# Interface mutations in a minibinder against ethanolamine-phosphate cytidylyltransferase

The target was ethanolamine-phosphate cytidylyltransferase.

Target sequence: MSETKGQKRVYVDMVGDLWHYGHVNFCRQAKALGDYLIVGICKDEDVTGYKRAPILHGHERVASAEGCKYVDEVLYDDVPLVVTKEFIEKHRIDIVAHGSDFDTAKLEKYYKAPMDLGIFQMLPYTGGISTTEILTRIRDGGHLDHITKKDG

Starting binder sequence: SKEEIKKLKNLIGMLELAIRQIKKAKERGDEDMIKNNKKSFREVLEQIINEYGYEDVIEEYDKEVEDMSIEELEEILKKLIKKYEEMKAQ

A model of the two together, with the target as the first chain:
């Protein structure tokens, strides 16, 4: 039995691709729900063939998350698609959080167990930044011109 | 538009989820989860009001979301579901 009443363990999962301040803000808010933040980085094999493959490899996305000052622990190999009661118990998770800008039917599918336990928490998203936004800026902003000119 | 209708449905789903978490947290006496999910409810509600102009759903309440009972939150949700059904029928 754990007697450390102030040791609330918070779990979030994410792709964590092209780590930006939106990820930092989300982790800050998740950490503020408790005392210890566990971030699950989605495995390459779980995102491949889903939509768009991540730009960074799994180990790079893990390393990015590990560098965030709000993140206490990063999981990768053990990260599930569906957050089950067994996973919650294994990692002694007290709160499961997720962004509020997501399809609620999909949230029900992947997070039913934390919702049924009453430990699920929505967090606001950070607008104005995303992987897609970063890619759009690279495509449209002439940033690739310096690479081709230097090679010329 | 169809995208606005779908977005509203999703936001209403988030309000419903917040109420469910508040109810379960109340059963356990988890005051932090109650507080956090009322904050989530307020934030999503504010987004709905700002984007769709449904200020009338809260006109009869002279208090903050954080001070509302579960029953009052459910009344707001019912009014928003009605707004969604009216928009969908157009």
């Amino acid at each position: 039995m754990s007697e450390t009443k102030g040791q609330k363990r918070v779990y979030v999962d994410m792709v964590g691709d092209l780590w930006h301040y939106g990820h930092v803000n989300f982790c800050r808010q998740a950490k503020a729900l408790g005392d210890y933040l566990i971030v699950g980085i989605c495995k390459d094999e779980d995102v491949t063939g889903y939509k768009r493959a991540p730009i960074l490899h799994g180990h790079e996305r893990v390393a990015s998350a590990e560098g965030c000052k709000y993140v206490d622990e990063v999981l990768y190999d053990d990260v599930p698609l569906v957050v089950t009661k067994e996973f919650i118990e294994k990692h002694r998770i007290d709160i499961v959080a997720h962004g509020s800008d997501f399809d609620t039917a999909k949230l029900e599918k992947y997070y039913k167990a934390p919702m049924d336990l009453g430990i699920f928490q929505m967090l606001p998203y950070t607008g104005g930044i995303s992987t897609t936004e970063i890619l759009t800026r690279i495509r449209d902003g002439g940033h690739l011109d310096h690479i081709t000119k230097k090679d010329g | 538009s169809k995208e606005e209708i779908k977005k509203l449905k999703n936001l209403i789903g988030m309000l419903e989820l917040a109420i469910r978490q508040i109810k379960k947290a109340k059963e356990r006496g988890d005051e932090d989860m109650i507080k956090n999910n009322k904050k989530s409810f307020r934030e999503v509600l504010e987004q709905i009001i700002n984007e769709y102009g449904y200020e009338d759903v809260i006109e009869e309440y002279d208090k903050e979301v954080e001070d509302m009972s579960i029953e009052e939150l459910e009344e707001i949700l019912k009014k928003l579901i009605k707004k969604y059904e009216e928009m969908k029928a157009q």

All structures and outcomes were computed, and none was confirmed by experiment.

## The surface around target Met122

Round 1 introduced L17I in binder helix 1, and the binder was predicted to bind better. Leu17 had rested against target Met115, Phe120 and Met122. Ile17 kept these partners and also reached target Thr104 and Leu107, while binder Gln21 gained a hydrogen bond to the target Ile119 backbone. The β-branched shape apparently suited this largely hydrophobic patch. The variant became the incumbent, the best design so far and the basis for further mutation.

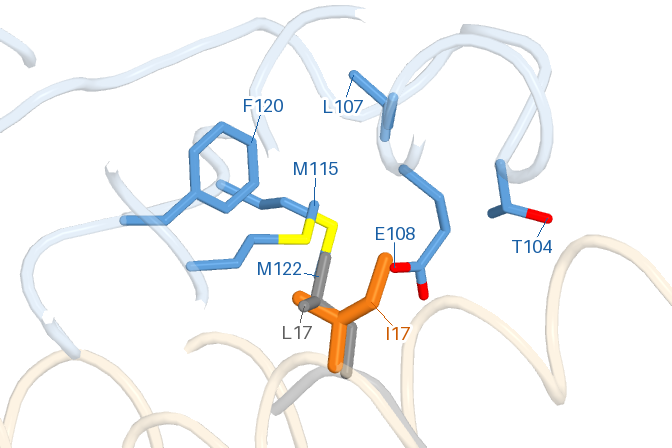
L17I, with the old side chain in gray, the new one in orange, and target residues including Leu107, Met115, Phe120 and Met122 in blue. Each close-up shows one of several predicted models, with close polar atoms joined by dashes; only those that persist from model to model count as bonds in the text.

Round 2 combined M14L, S40A and E43H, and predicted affinity was higher than the incumbent's. Binder Leu14 retained methionine's contacts with target Ser100, Thr104 and Met122. In binder helix 2, Ala40 traded serine's hydrogen bonds to target Gln121 and the Met122 backbone for packing against Met122. Binder His43 settled on target Pro124, which glutamate had only grazed. Better packing may have outweighed the lost hydrogen bonds, although no mutation could be credited individually. All three were carried forward.

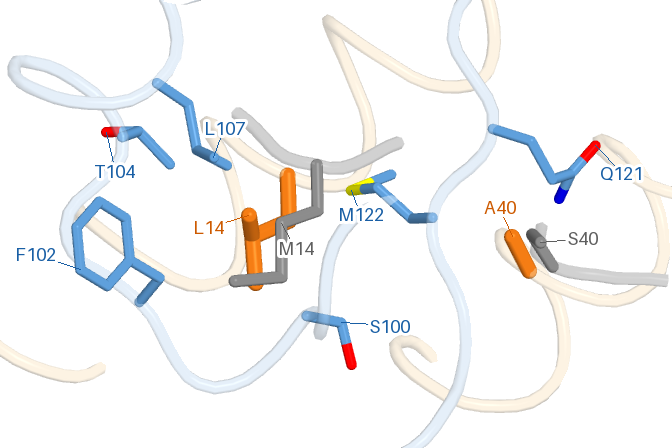
M14L and S40A beside target Ser100, Thr104, Gln121 and Met122.

In round 3, the N10Q, L14F and K24E variant showed far poorer predicted binding. Binder Asn10 had hydrogen-bonded to target Thr104 and the Phe102 backbone, whereas the longer Gln10 held only Phe102. Binder Phe14 reached target Leu107, which Ile17 lost, suggesting crowding. Binder Glu24 gave up lysine's contacts with target Asp116 and brought a negative charge near that acidic residue. The incumbent was retained.

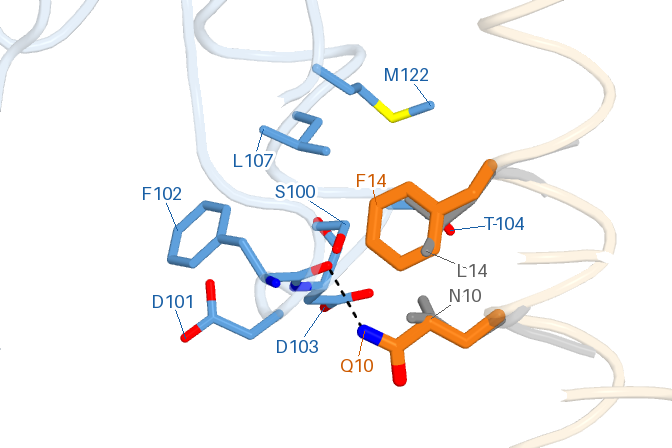
L14F and N10Q beside target Phe102, Thr104, Leu107 and Met122.

## Target Glu108 and the segment from Met115 to Gln121

Bearing Q21M, M33F and N36P in round 4, the binder was predicted to bind with about unchanged strength. Binder Met21 still lay against target Met115 and Phe120 but lacked glutamine's hydrogen bonds to their backbones. Binder Phe33 spread from target Ile119 onto Ile95, Phe120 and Gln121, and binder Pro36 touched target Leu33. The added packing may have offset the polar losses. None of the mutations was kept.

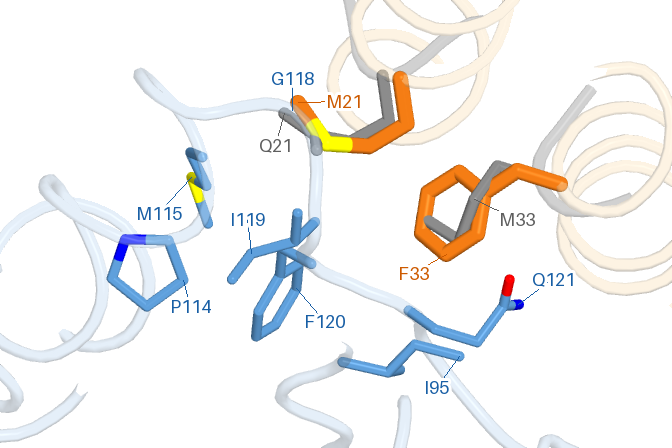
Q21M and M33F beside target Ile95, Met115, Ile119 and Phe120.

Round 5 tested Q21E, and the computed consequence for complex formation was a loss. Binder Glu21 still touched target Phe120 but no longer hydrogen-bonded to the Met115 and Phe120 backbones, and binder Lys24 shifted from target Asp116 to Met115. A carboxylate cannot donate hydrogen bonds to backbone carbonyls and, unlike methionine, is costly to bury, which probably explained the result. Gln21 stayed.

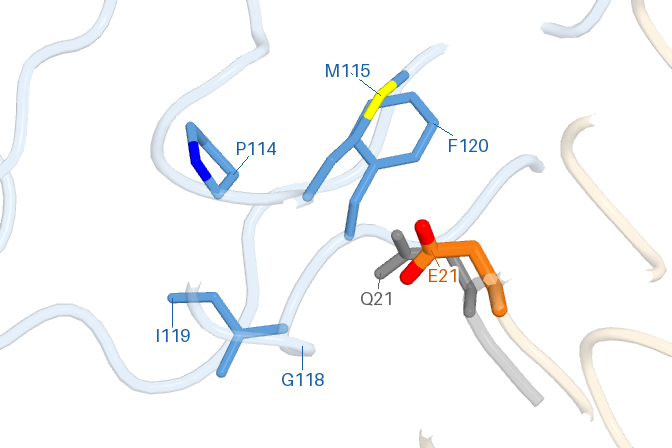
Q21E beside target Met115, Gly118, Ile119 and Phe120.

With I17Y in round 6, the modelled binder appeared to bind far less tightly. Binder Tyr17 hydrogen-bonded to target Glu108 but lost contact with Phe120 and Met122, and the salt bridge from binder Arg20 to target Glu108 disappeared. The ring seemed too large for the site that isoleucine filled, and Ile17 was retained.

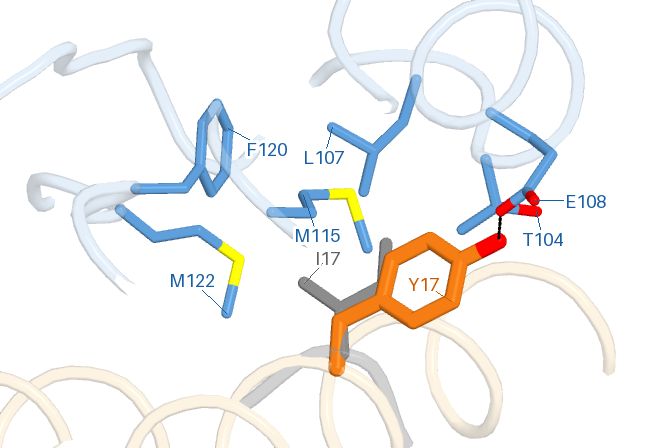
I17Y beside target Glu108, Met115, Phe120 and Met122.

With K24F, M33R and I34E in place in round 7, the binder was predicted to bind better. Binder Met33 had touched only target Ile119. Arg33 added packing on target Ile95 and hydrogen bonds to Gln121 and the Gly118 and Phe120 backbones, as befits a long side chain tipped with donors. Binder Phe24 lay against target Asp116 and Gly118 without lysine's hydrogen bond, while binder position 34 made no lasting contact before or after. Binder Gln21 and Arg28 also regained bonds, lost in round 2, to the backbones of target Ile119 and Leu117, respectively. The mutations were not tested separately, and all entered the incumbent.

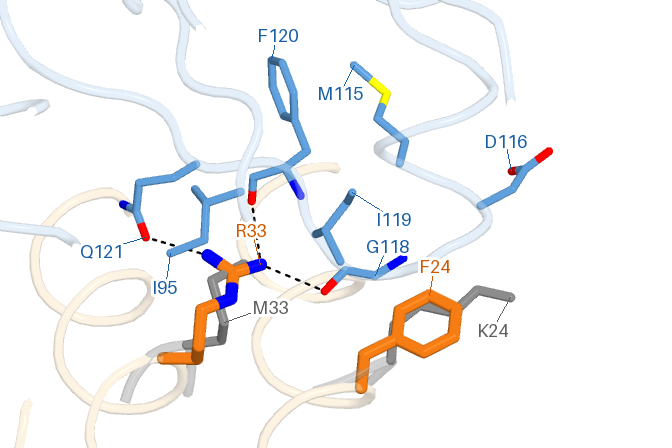
M33R and K24F beside target Ile95, Asp116, Gly118, Phe120 and Gln121.

In round 8, variant R20A had a predicted affinity similar to the incumbent's. Alanine removed the salt bridge to target Glu108 and put no contact in its place. That ion pair evidently contributed little, perhaps because water competes well for such charges. The incumbent kept Arg20.

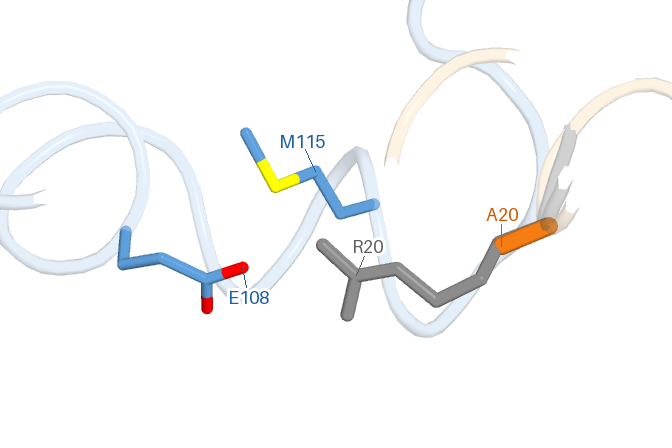
R20A beside target Glu108 and Met115.

## Binder helix 1 near target Thr104 and Leu107

The G13N, I17W and H43L variant of round 9 showed far poorer predicted binding. It could not be placed reliably on the target, so no new contacts were available to explain the result. In the incumbent, Gly13 had grazed target Thr104, Ile17 had filled the hydrophobic patch, and His43 had rested on target Pro124. Excess bulk at binder position 17 would be consistent with round 6, but was not isolated here. The variant was discarded.

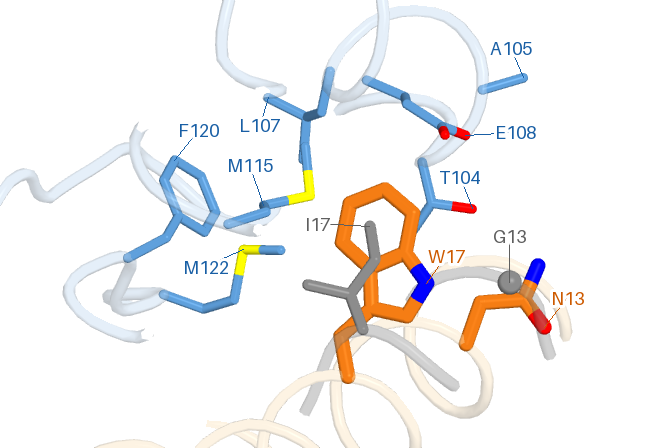
I17W and G13N beside target Thr104, Leu107, Met115 and Phe120.

Bearing L14Y, R28M and R33D in round 10, the binder was expected to bind far less strongly. Its position on the target was again uncertain. Binder Leu14 had packed against target Thr104 and Met122, and both arginines had donated hydrogen bonds to the target backbone around Gly118. Neither a methionine nor an aspartate side chain can do so, although the bulkier tyrosine may also have mattered. The incumbent stood.

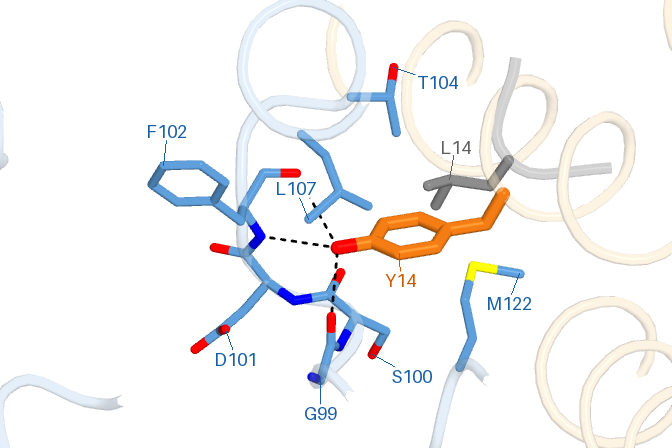
L14Y beside target Ser100, Thr104, Leu107 and Met122.

Round 11 combined L14A, R20I and D30A, and the computed effect on complex formation was a large loss. Binder Ala14 touched target Ser100 and Met122 but not Thr104, and binder Asn10 exchanged its hydrogen bonds to target Phe102 and Thr104 for bonding to Asp101. R20I removed a salt bridge that had seemed dispensable, and D30A removed only a marginal contact with target Lys8. Shrinking position 14 was therefore a plausible but unproven cause. Nothing was carried forward.

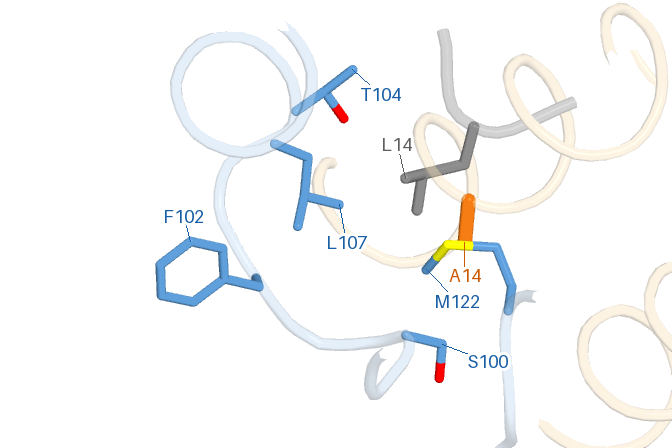
L14A beside target Ser100, Phe102, Thr104 and Met122.

## The target strand at Phe120 and Gln121

With Q21T, R33F and N37P in round 12, the modelled binder appeared to bind much less tightly. The shorter binder Thr21 bonded to the target backbone at Phe120 but no longer at Met115 or Ile119. Binder Phe33 preserved packing without arginine's side-chain hydrogen bonds. Binder Pro37 lost asparagine's bond to target Gln121 and may have distorted helix 2, since the neighbouring Asn36 backbone also released Gln121. The incumbent was unchanged.

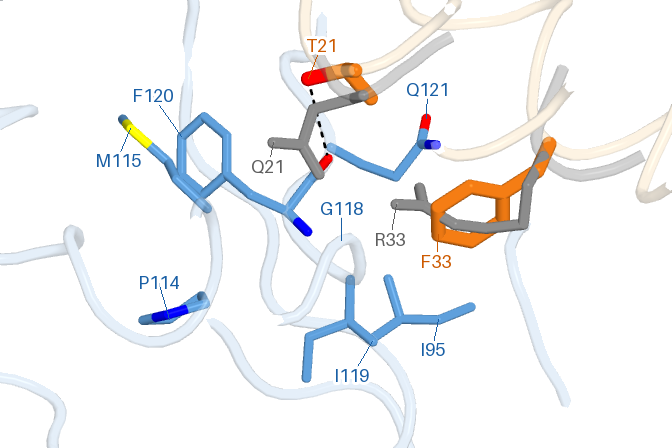
R33F and Q21T beside target Ile95, Met115, Ile119, Phe120 and Gln121.

With L14E, F24Y and R33D in place in round 13, the binder was predicted to bind far worse. Binder Glu14 gained hydrogen bonds to the target backbone at Asp101 and Phe102, as binder Tyr24 did at Asp116. Binder Asp33, however, lost arginine's whole network and scarcely reached target Gln121. That loss, or the cost of burying a charge at binder position 14, may have outweighed the new bonds. The mutations were dropped.

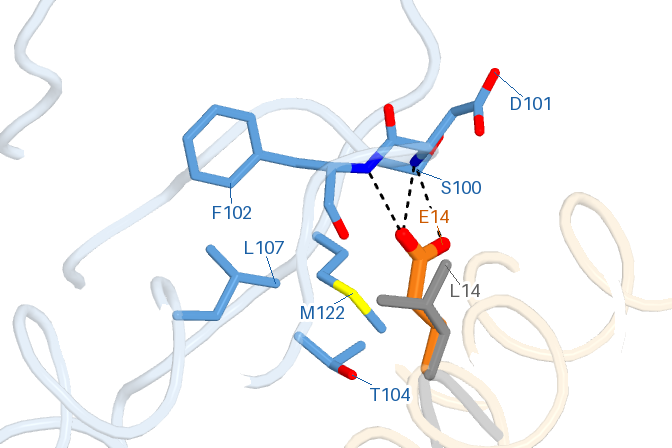
L14E beside target Asp101, Phe102, Thr104 and Met122.

Round 14 tested Q21L, R28K and N37H, and predicted affinity was lower than the incumbent's. Binder Leu21 made only glancing contacts where glutamine had bonded to the target backbone. Binder Lys28 did not reproduce arginine's bonds to target Leu117 and Gly118, and binder His37 touched target Gln121 without a hydrogen bond. Each mutation removed polar contacts, suggesting that similar size or charge was not enough here. None was adopted.

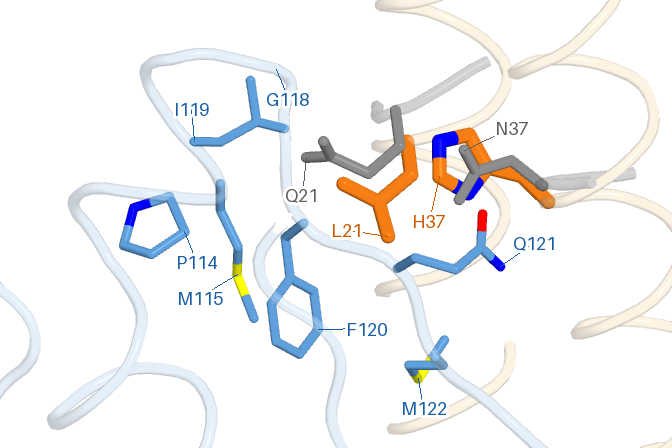
Q21L and N37H beside target Met115, Ile119, Phe120 and Gln121.

## The target segment from Phe102 to Glu108

In round 15, the G13S variant showed essentially unchanged predicted binding. Binder Ser13 rested on target Thr104, which glycine had hardly reached, while binder Ile17 lost contact with target Leu107. These small changes may have cancelled, and Gly13 was kept.

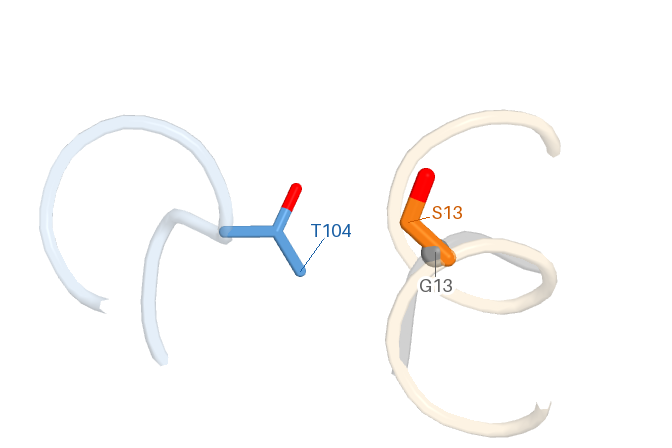
G13S beside target Thr104.

Bearing I17W, R20Y and N37F in round 16, the binder was predicted to bind far less strongly. Like tyrosine before it, binder Trp17 hydrogen-bonded to target Glu108 and lost Phe120. Binder Tyr20 found no stable partner, and binder Phe37 met target Met115 and Phe120 instead of Gln121. The whole binder shifted, breaking its Asn10 hydrogen bonds and bringing its Lys6 near the like charge of target Lys51. The added rings probably did not fit the original arrangement, and the incumbent remained.

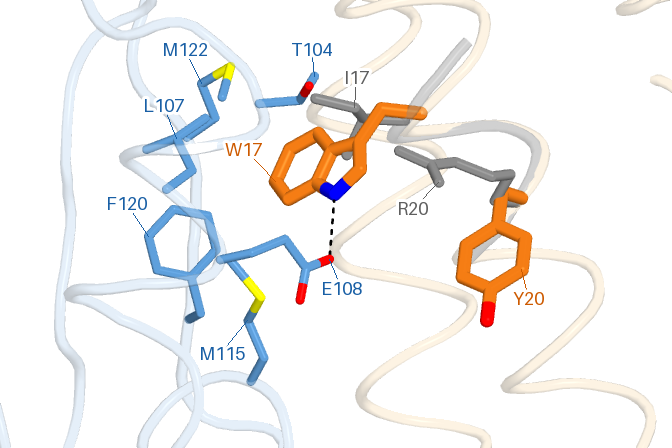
I17W and R20Y beside target Glu108, Met115 and Phe120, with the old binder superimposed on the new pose.

Round 17 tested N10Y, and the computed consequence for complex formation was a loss. Binder Tyr10 retained only packing against target Asp103, forfeiting hydrogen bonds to the Phe102 backbone and to the backbone and side chain of Thr104. This loop seemed to suit a short amide, in keeping with the contacts lost by glutamine in round 3. Asn10 was retained.

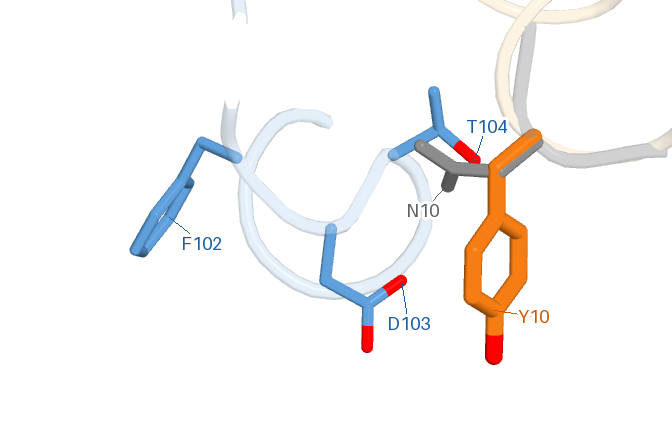
N10Y beside target Phe102, Asp103 and Thr104.

## The interface as a whole

The best design was the incumbent from round 7, carrying M14L, L17I, K24F, M33R, I34E, S40A and E43H. It was predicted to bind far better than the starting design, and its interface was modelled with confidence.

Final binder sequence: SKEEIKKLKNLIGLLEIAIRQIKFAKERGDEDREKNNKKAFRHVLEQIINEYGYEDVIEEYDKEVEDMSIEELEEILKKLIKKYEEMKAQ

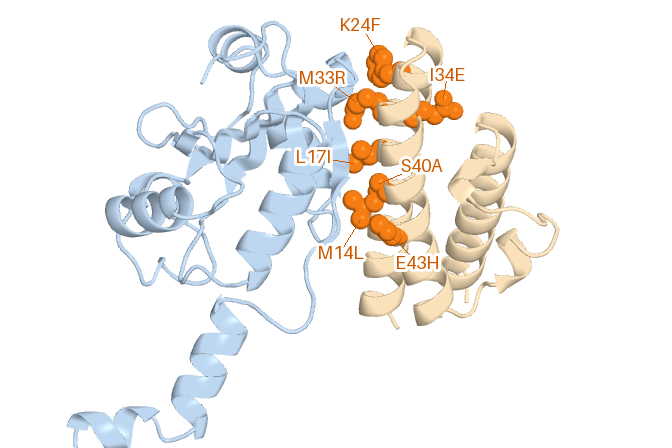
The final complex, with the target in pale blue, the binder in pale orange and side chains that differ from the start as orange spheres.

The predictions favored medium-sized aliphatic side chains at the center of the interface: binder Ile17 against target Leu107, Met115, Phe120 and Met122, with binder Leu14 alongside. Around them they favored hydrogen-bond donors facing the target backbone, namely binder Asn10 at target Phe102 and Thr104, and binder Gln21, Arg28 and Arg33 along target Met115 to Phe120. Binder Asn37 bonded to target Gln121, while binder Phe24, Ala40 and His43 supplied further packing. Single mutations supported the choices at positions 10, 17 and 21, whereas the others rested on combinations. Alanine at binder position 20 and serine at 13 made little difference.

The predictions disfavored large aromatics at binder position 17, tyrosine at 10 and glutamate at 21. Combinations also fared poorly when they placed an aromatic, alanine or glutamate at 14, put aspartate at 33, or replaced Arg28 or Asn37. New hydrogen bonds did not rescue variants that disturbed the central packing or the existing bonds to the target backbone.